# Changing a nanobody against a putative lipoprotein from Campylobacterota bacterium

Target: MKPQPKKESWVVLIKSPKIKFHDIGYIIKDGEDVTLQLYSAGTAVESFEINHFICTRDGCMRKSSFNAEYLNSAYDDDLLKDLLMRRPIFDGKNLQKLQDGFEQKIKSKEYDILYKVTVDTLYFKDKKNHILFKLKRQ

Starting nanobody (numbered sequentially along the chain): QVQLQESGGGLVQAGGSLRLSCAASGSIDSKYAMGWYRQAPGKQREFVAISDSRGTLYAGSVKGRFTISRDNAKNTVYLQMNSLEPEDTAVYYCNVRRFLDNYWGQGTQVTVSA

Structure prediction before any mutation:
């Protein structure tokens, strides 16, 4: 029925109150649907499937519920999807172009974000909520 | 491996009701999410409803008119569709998923005439 989705390999670093991970992950894009699969020593240990909702190993939930449980309840519903698609977040707020990508610095009462995307990397850090998410193309 | 068999589609007049069924073969437990998606001609597949251990979720366009339920003893999920509208016309797909597993049925046509 459809072409197989592309599977891209990344070194993934996640440091947050809920998740600590540093190993290989795969990002699989299928139209507007995106999945991050996390592997430790060759074994799949977690999956975040994002479509209308977000499914984890433990079940599916609304995007706002995912943000409240795993990220920050003040983030917009599309934040995780935008990170995995390596697109601007918060509708492009404070977007500054770089030679090989872009960055955004977004500060409010609820978060303090530095987000930088290049061809081969992604860096997302929220200093206020102690969330770090990094991708490096393998 | 999980194989899915949908049934219950057909032609119905606006305002009518249909009940879709999807039977799953293989080892399925309550941790699997079972649900329904639909695709109208020329449109992208869209979410309809899902049932898992956390409860149920519905697309806004069907909330209040459609009810998902499941019978874990039979590995079967149902979609009761009431107050059908022509805009509900689509192929309806059963979906069963858990972690890295993601299975789709062949689809069943639902056509709602004015």
């Amino acid at each position: 029925m459809k072409p197989q989705p592309k599977k891209e390999s990344w070194v993934v670093l996640i440091k947050s109150p809920k998740i600590k991970f540093h190993d290989i992950g795969y990002i699989i894009k299928d139209g507007e649907d995106v999945t991050l699969q996390l592997y430790s020593a060759g074994t799949a240990v977690e999956s975040f499937e994002i479509n209308h909702f977000i499914c984890t190993r433990d079940g599916c939930m609304r995007k706002s519920s995912f943000n409240a449980e795993y990220l920050n309840s003040a983030y917009d519903d599309d934040l995780l999807k935008d990170l995995l698609m390596r697109r601007p977040i918060f509708d492009g707020k404070n977007l500054q172009k770089l030679q090989d990508g872009f960055e955004q610095k977004i500060k409010s009462k609820e978060y303090d974000i530095l987000y930088k995307v290049t061809v081969d990397t992604l860096y997302f850090k929220d200093k206020k909520n102690h969330i770090l998410f990094k991708l490096k193309r393998q | 491996q999980v194989q899915l068999q949908e049934s219950g589609g057909g032609l119905v007049q606006a305002g009518g009701s249909l009940r879709l069924s999807c039977a799953a073969s293989g080892s399925i437990d309550s941790k699997y999410a079972m649900g329904w998606y639909r695709q109208a001609p020329g449109k992208q597949r869209e979410f309809v409803a899902i049932s898992d251990s956390r409860g149920t979720l519905y697309a806004g366009s069907v909330k209040g008119r459609f009810t998902i339920s499941r019978d874990n003893a039979k590995n079967t999920v149902y979609l009761q569709m009431n107050s059908l509208e022509p805009e509900d016309t689509a192929v309806y797909y059963c979906n069963v998923r858990r972690f890295l597993d993601n299975y789709w049925g062949q689809g069943t046509q639902v056509t709602v005439s004015a």

All structures and binding outcomes here were predicted by computation; none was measured in an assay.

## L57F+L100H

The binder's L57, in CDR2, lay against target F53, M61 and R62, while its L100, in CDR3, touched target Q37 and A44. Together, L57F+L100H were predicted to disfavor binding strongly, and the starting design remained the template.

The mutant could not be placed reliably on the target. Rings may fit poorly where the leucines sat, but neither change could be blamed individually.

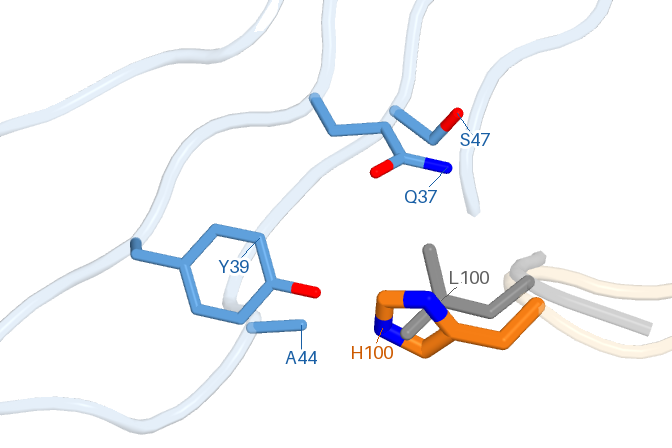
L100H near target Q37, Y39, A44 and S47, with the mutant overlaid on the template's pose (old side chain gray, new orange, target residues blue). The close-ups each come from a single predicted structure, whose polar contacts are dashed; the text counts only contacts that most of the models share.

## F99S

In CDR3, F99 covered the target strand from A44 to S47 and reached target R57. Checked in silico, F99S looked like a major downgrade and was dropped.

No dependable binding pose emerged. A small, polar serine probably cannot replace the broad nonpolar surface that phenylalanine laid over this strand.

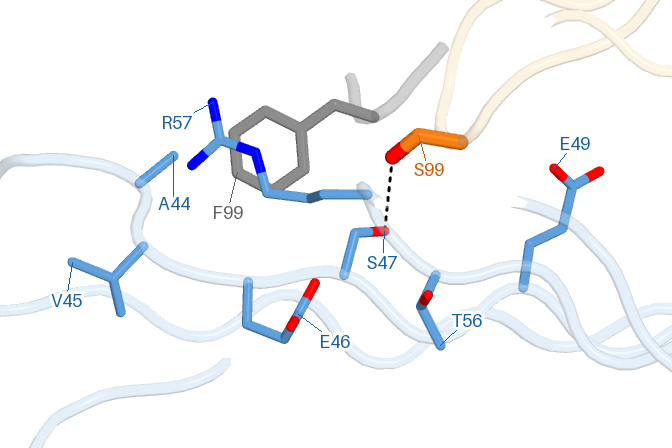
F99S beside target A44, V45, E46, S47 and R57.

## D52S+G55E

In CDR2, D52 hydrogen-bonded to the backbone of target C60, and G55 made no lasting contact. Bearing D52S+G55E, the binder was predicted to bind much more strongly, and this mutant became the template.

S52 kept the hydrogen bond and also nestled against C60. E55 rested on target M61 and R62, forming a salt bridge with R62 and a hydrogen bond to target S65. Binder R54 gained contact with target D58, and binder K63 no longer sat close to the like-charged R62. Pairing that arginine with an acid plausibly helped, as may removing a negative charge near D58, though the two changes shared the credit.

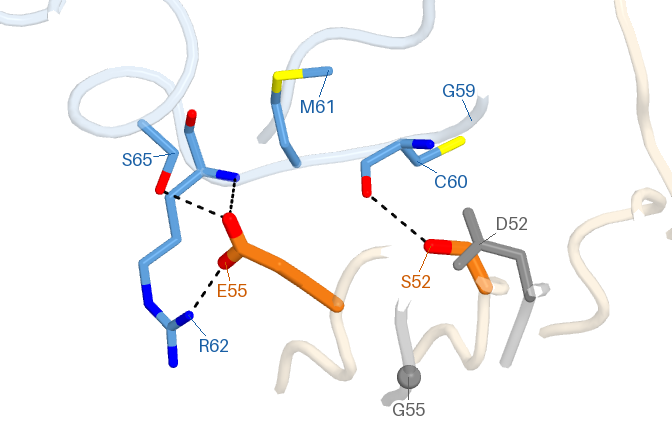
D52S and G55E with target G59, C60, M61, R62 and S65.

## R97H+F99H

In CDR3, R97 formed a salt bridge with target E49, and F99 lay across target A44 to S47 and R57. The pair R97H+F99H heavily disfavored binding in the model, so the template stood.

The model found no convincing complex. Histidine is shorter than arginine and mostly uncharged, and it is more polar than phenylalanine, so either change could have been responsible.

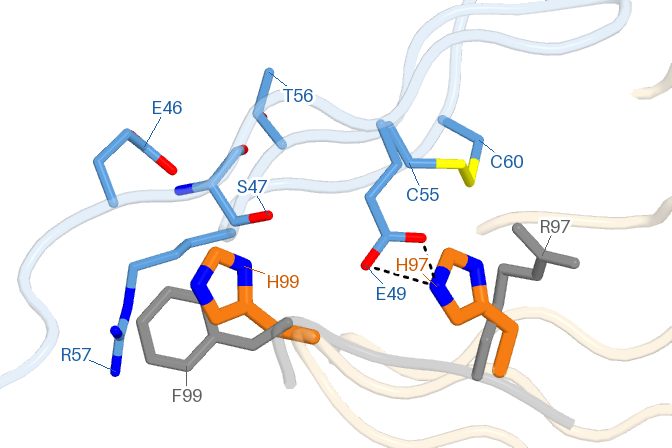
R97H and F99H near target E46, S47, E49, C55 and R57.

## E55D

The binder's E55 touched target M61, paired with R62 and hydrogen-bonded to S65. Computationally, E55D looked like a wash, and the template kept glutamate.

D55 preserved the M61 contact and the salt bridge, trading the S65 bond for one to the R62 backbone. Binder R54 lost touch with target D58. The negative charge seemed to matter more than side-chain length.

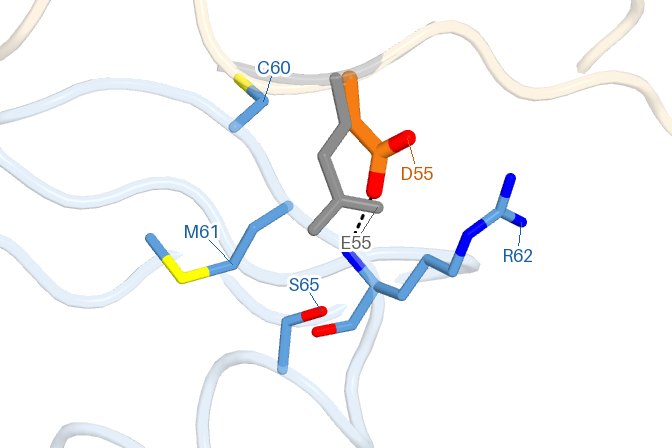
E55D among target C60, M61, R62 and S65.

## R54N

In CDR2, R54 stretched along target D58, G59 and M61 and formed a salt bridge with E69. With R54N, the binder was expected to bind about as strongly as before, and the template was unchanged.

N54 only grazed target C60 and M61, and binder L100 lost its contacts with target Q37 and A44. The contacts do not explain why these losses cost so little. The E69 bridge was apparently dispensable, perhaps because water competes well for such charges.

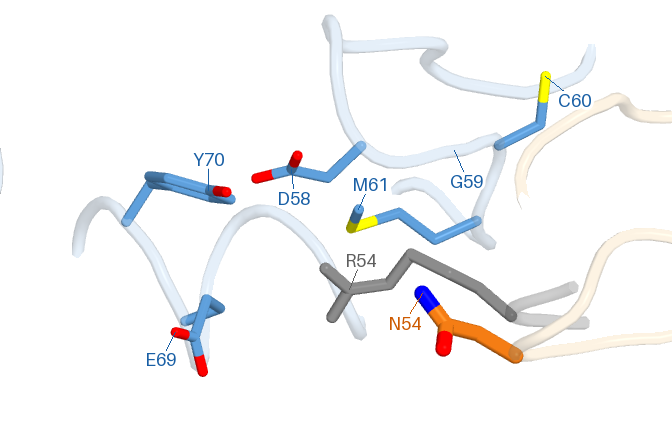
R54N near target D58, G59, C60, M61 and E69.

## R97H+L100N

The binder's R97 paired with target E49, and its L100 leaned on target Q37 and A44. Within CDR3, R97H+L100N was predicted to work sharply against binding and was not carried forward.

Again the pose was too uncertain to read. Both mutants containing R97H fared badly, but each had a second change, here a polar amide in place of a nonpolar leucine, so the histidine's role stayed unresolved.

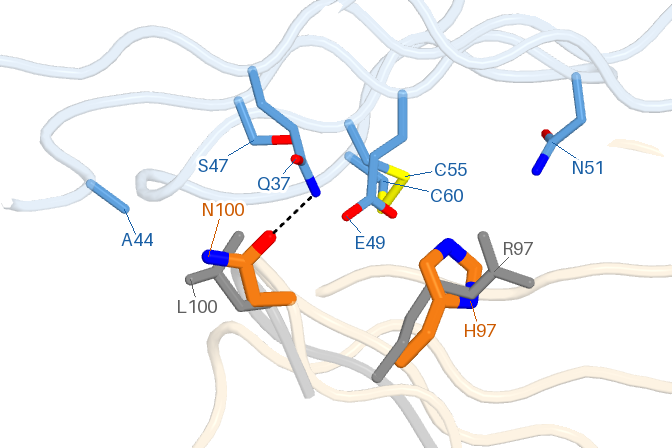
R97H and L100N near target Q37, A44, S47 and E49.

## L57Y

The binder's L57 sat against target F53, M61 and R62. Modelled alone, L57Y looked like a downgrade, and leucine stayed.

Y57 still touched F53 and R62 but lost M61. Binder A33 and R97 picked up contact with target C60, while binder R54 lost target D58. A large, flat ring probably fitted this patch less well than a compact aliphatic group, which would also be consistent with L57F+L100H.

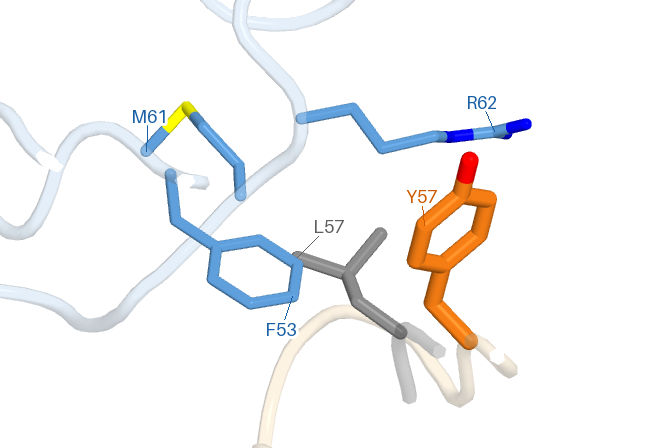
L57Y against target F53, M61 and R62.

## S52T+F99Y

The binder's S52 touched target C60 and bonded to its backbone, while F99 spanned target A44 to S47 and R57. Carrying S52T+F99Y, the binder was predicted to bind less strongly, and the template was retained.

T52 kept serine's contacts. Y99 hydrogen-bonded to the backbone of target E46 but left A44 and V45. Elsewhere, binder A33 and R97 met target C60 and binder T56 gained a backbone hydrogen bond with target R62, while binder R54 and L57 lost contacts. Either the added methyl or the added hydroxyl may have nudged the binder out of its earlier fit.

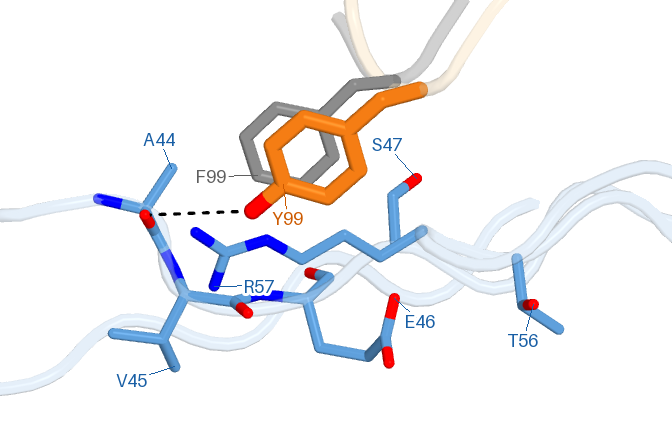
F99Y beside target A44, V45, E46, S47 and R57.

## S52Y

The binder's small S52 sat against target C60, hydrogen-bonded to its backbone. In the prediction, S52Y greatly disfavored binding, and it was discarded.

Y52 still touched C60, but the hydrogen bond was gone, and binder R54 came away from target D58, G59 and M61. Tyrosine was probably too bulky to let CDR2 lie close to the target backbone.

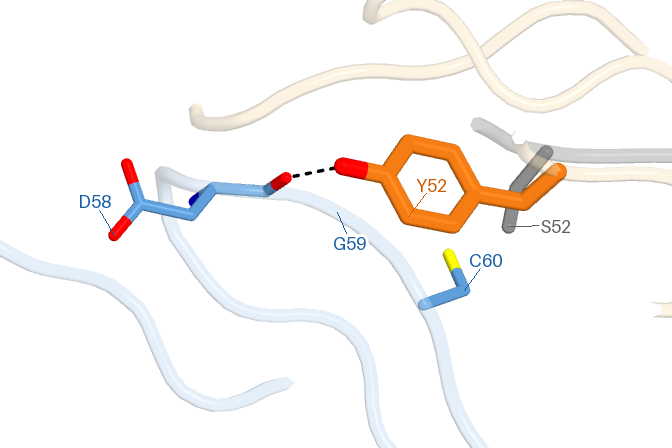
S52Y near target D58, G59 and C60.

## R54K+R97Q

The binder's R54 lay along target D58, G59 and M61 and paired with E69, while its R97 paired with target E49. Checked in silico, R54K+R97Q came out about even, leaving the template as it was.

K54 reproduced the arginine's contacts, salt bridge included, whereas Q97 merely brushed target E49 and C55. Unless lysine masked a loss, the E49 bridge was not essential. Losing that bridge alone was therefore unlikely to explain the R97H mutants.

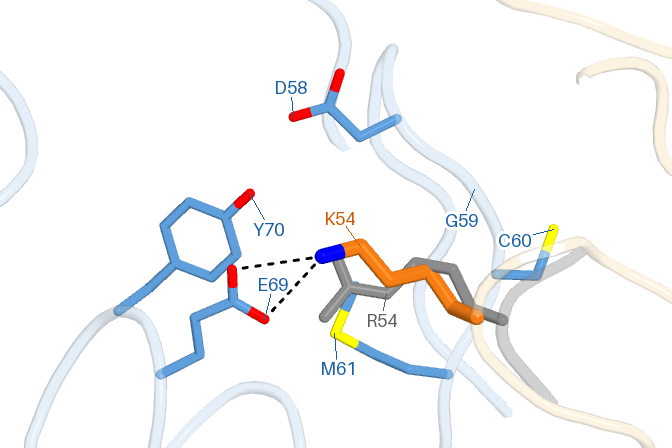
R54K near target D58, G59, M61 and E69.

## E55G+L100I

The binder's E55 engaged target M61, R62 and S65, and its L100 touched target Q37 and A44. With E55G+L100I, modelled binding was weaker, and neither change was kept.

I100 held both of leucine's contacts, but G55 made no persistent ones. Binder K63 was again close to the positive target R62, and binder S52 no longer pressed against target C60. Losing the acid was the likelier cause, although isoleucine was not tested alone.

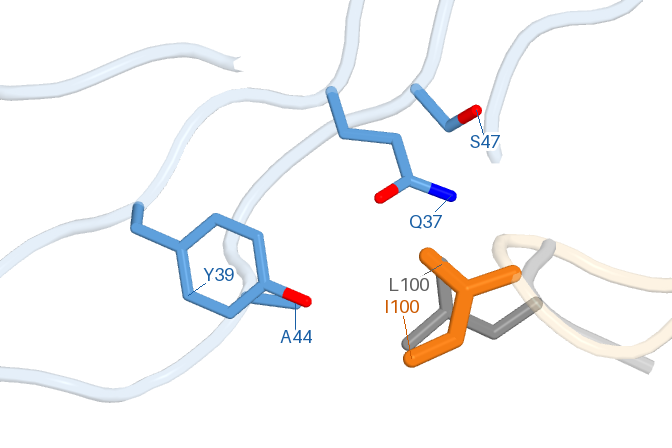
L100I near target Q37, Y39, A44 and S47.

## L57I

The binder's L57 contacted target F53, M61 and R62. Within CDR2, L57I was predicted to favor binding, and this mutant became the template.

I57 kept all three contacts, and its neighbor T56 gained a backbone hydrogen bond with target R62. Isoleucine has leucine's size but branches nearer the backbone, which may have steadied this stretch without the bulk of a ring.

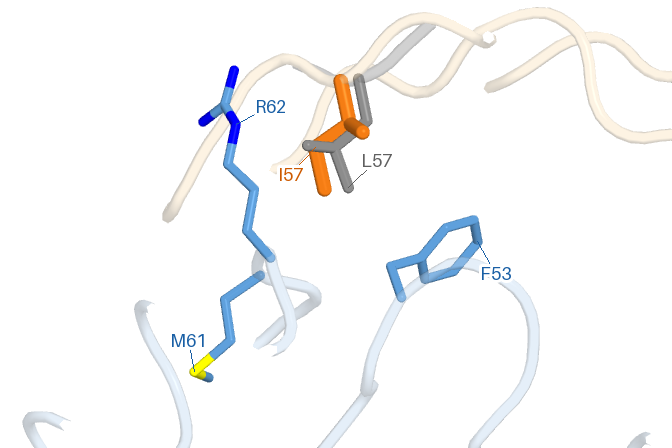
L57I against target F53, M61 and R62.

## L100H

The binder's L100 rested on target Q37 and A44. Evaluated on its own, L100H looked like a computed downgrade, so the template kept leucine.

H100 retained both contacts and added a hydrogen bond to Q37. An extra bond need not pay off, and this one may not have covered the cost of stripping water from a polar ring.

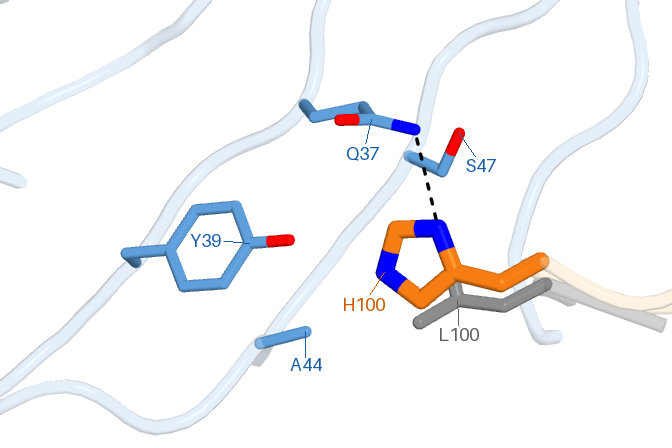
L100H with target Q37, Y39, A44 and S47.

## F99M

The binder's F99 covered target A44, V45, E46, S47 and R57. Bearing F99M, the binder was predicted to bind more strongly, and the change was carried forward.

M99 touched the same residues. Elsewhere, binder K31 formed a salt bridge with target D58, binder S53 bonded to the D58 backbone, and binder S52 reached target G59. Binder E55 lay less closely against target R62 but kept their salt bridge. Flexible methionine probably preserved the nonpolar cover while letting the other loops settle closer.

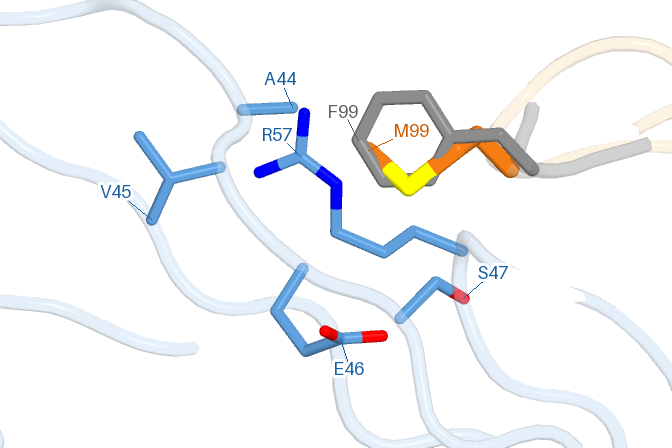
F99M across target A44, V45, E46, S47 and R57.

## The final design and what the target wants

The best design carried D52S+G55E+L57I+F99M. Its interface was modelled with confidence, and its predicted binding was far better than that of the starting nanobody.

Final sequence: QVQLQESGGGLVQAGGSLRLSCAASGSIDSKYAMGWYRQAPGKQREFVAISSSRETIYAGSVKGRFTISRDNAKNTVYLQMNSLEPEDTAVYYCNVRRMLDNYWGQGTQVTVSA

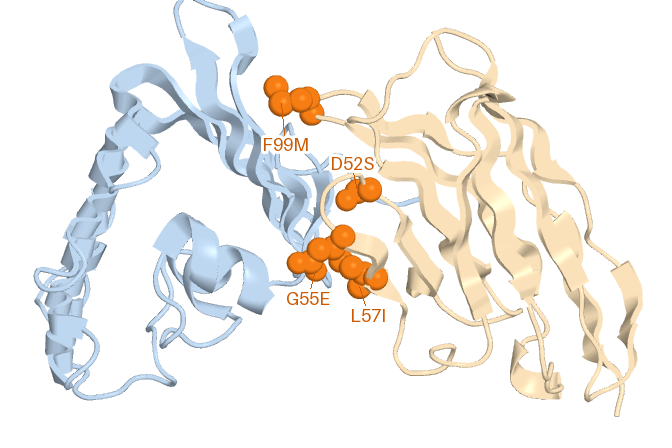
The final complex, with the target pale blue, the binder pale orange and the changed side chains as orange spheres.

The predictions favored close contact between CDR2 and the target stretch from D58 to R62. That meant a small hydrogen-bonding residue at binder position 52, an acid of either length at 55 facing target R62, and a compact aliphatic side chain at 57, with isoleucine the best tried. Binder F47 and I50 also touched target F53, though they were never varied.

In CDR3, the predictions favored a sizeable nonpolar residue at 99, preferably methionine, over target A44 to S47, and leucine at 100 beside target Q37 and A44. The salt bridges from binder positions 54 and 97 appeared less important.

The predictions argued against aromatic bulk at 52 or 57, serine at 99 and histidine at 100. Glycine at 55, histidine at 97 or 99, tyrosine at 99 and asparagine at 100 were also suspect, but were seen only alongside other changes.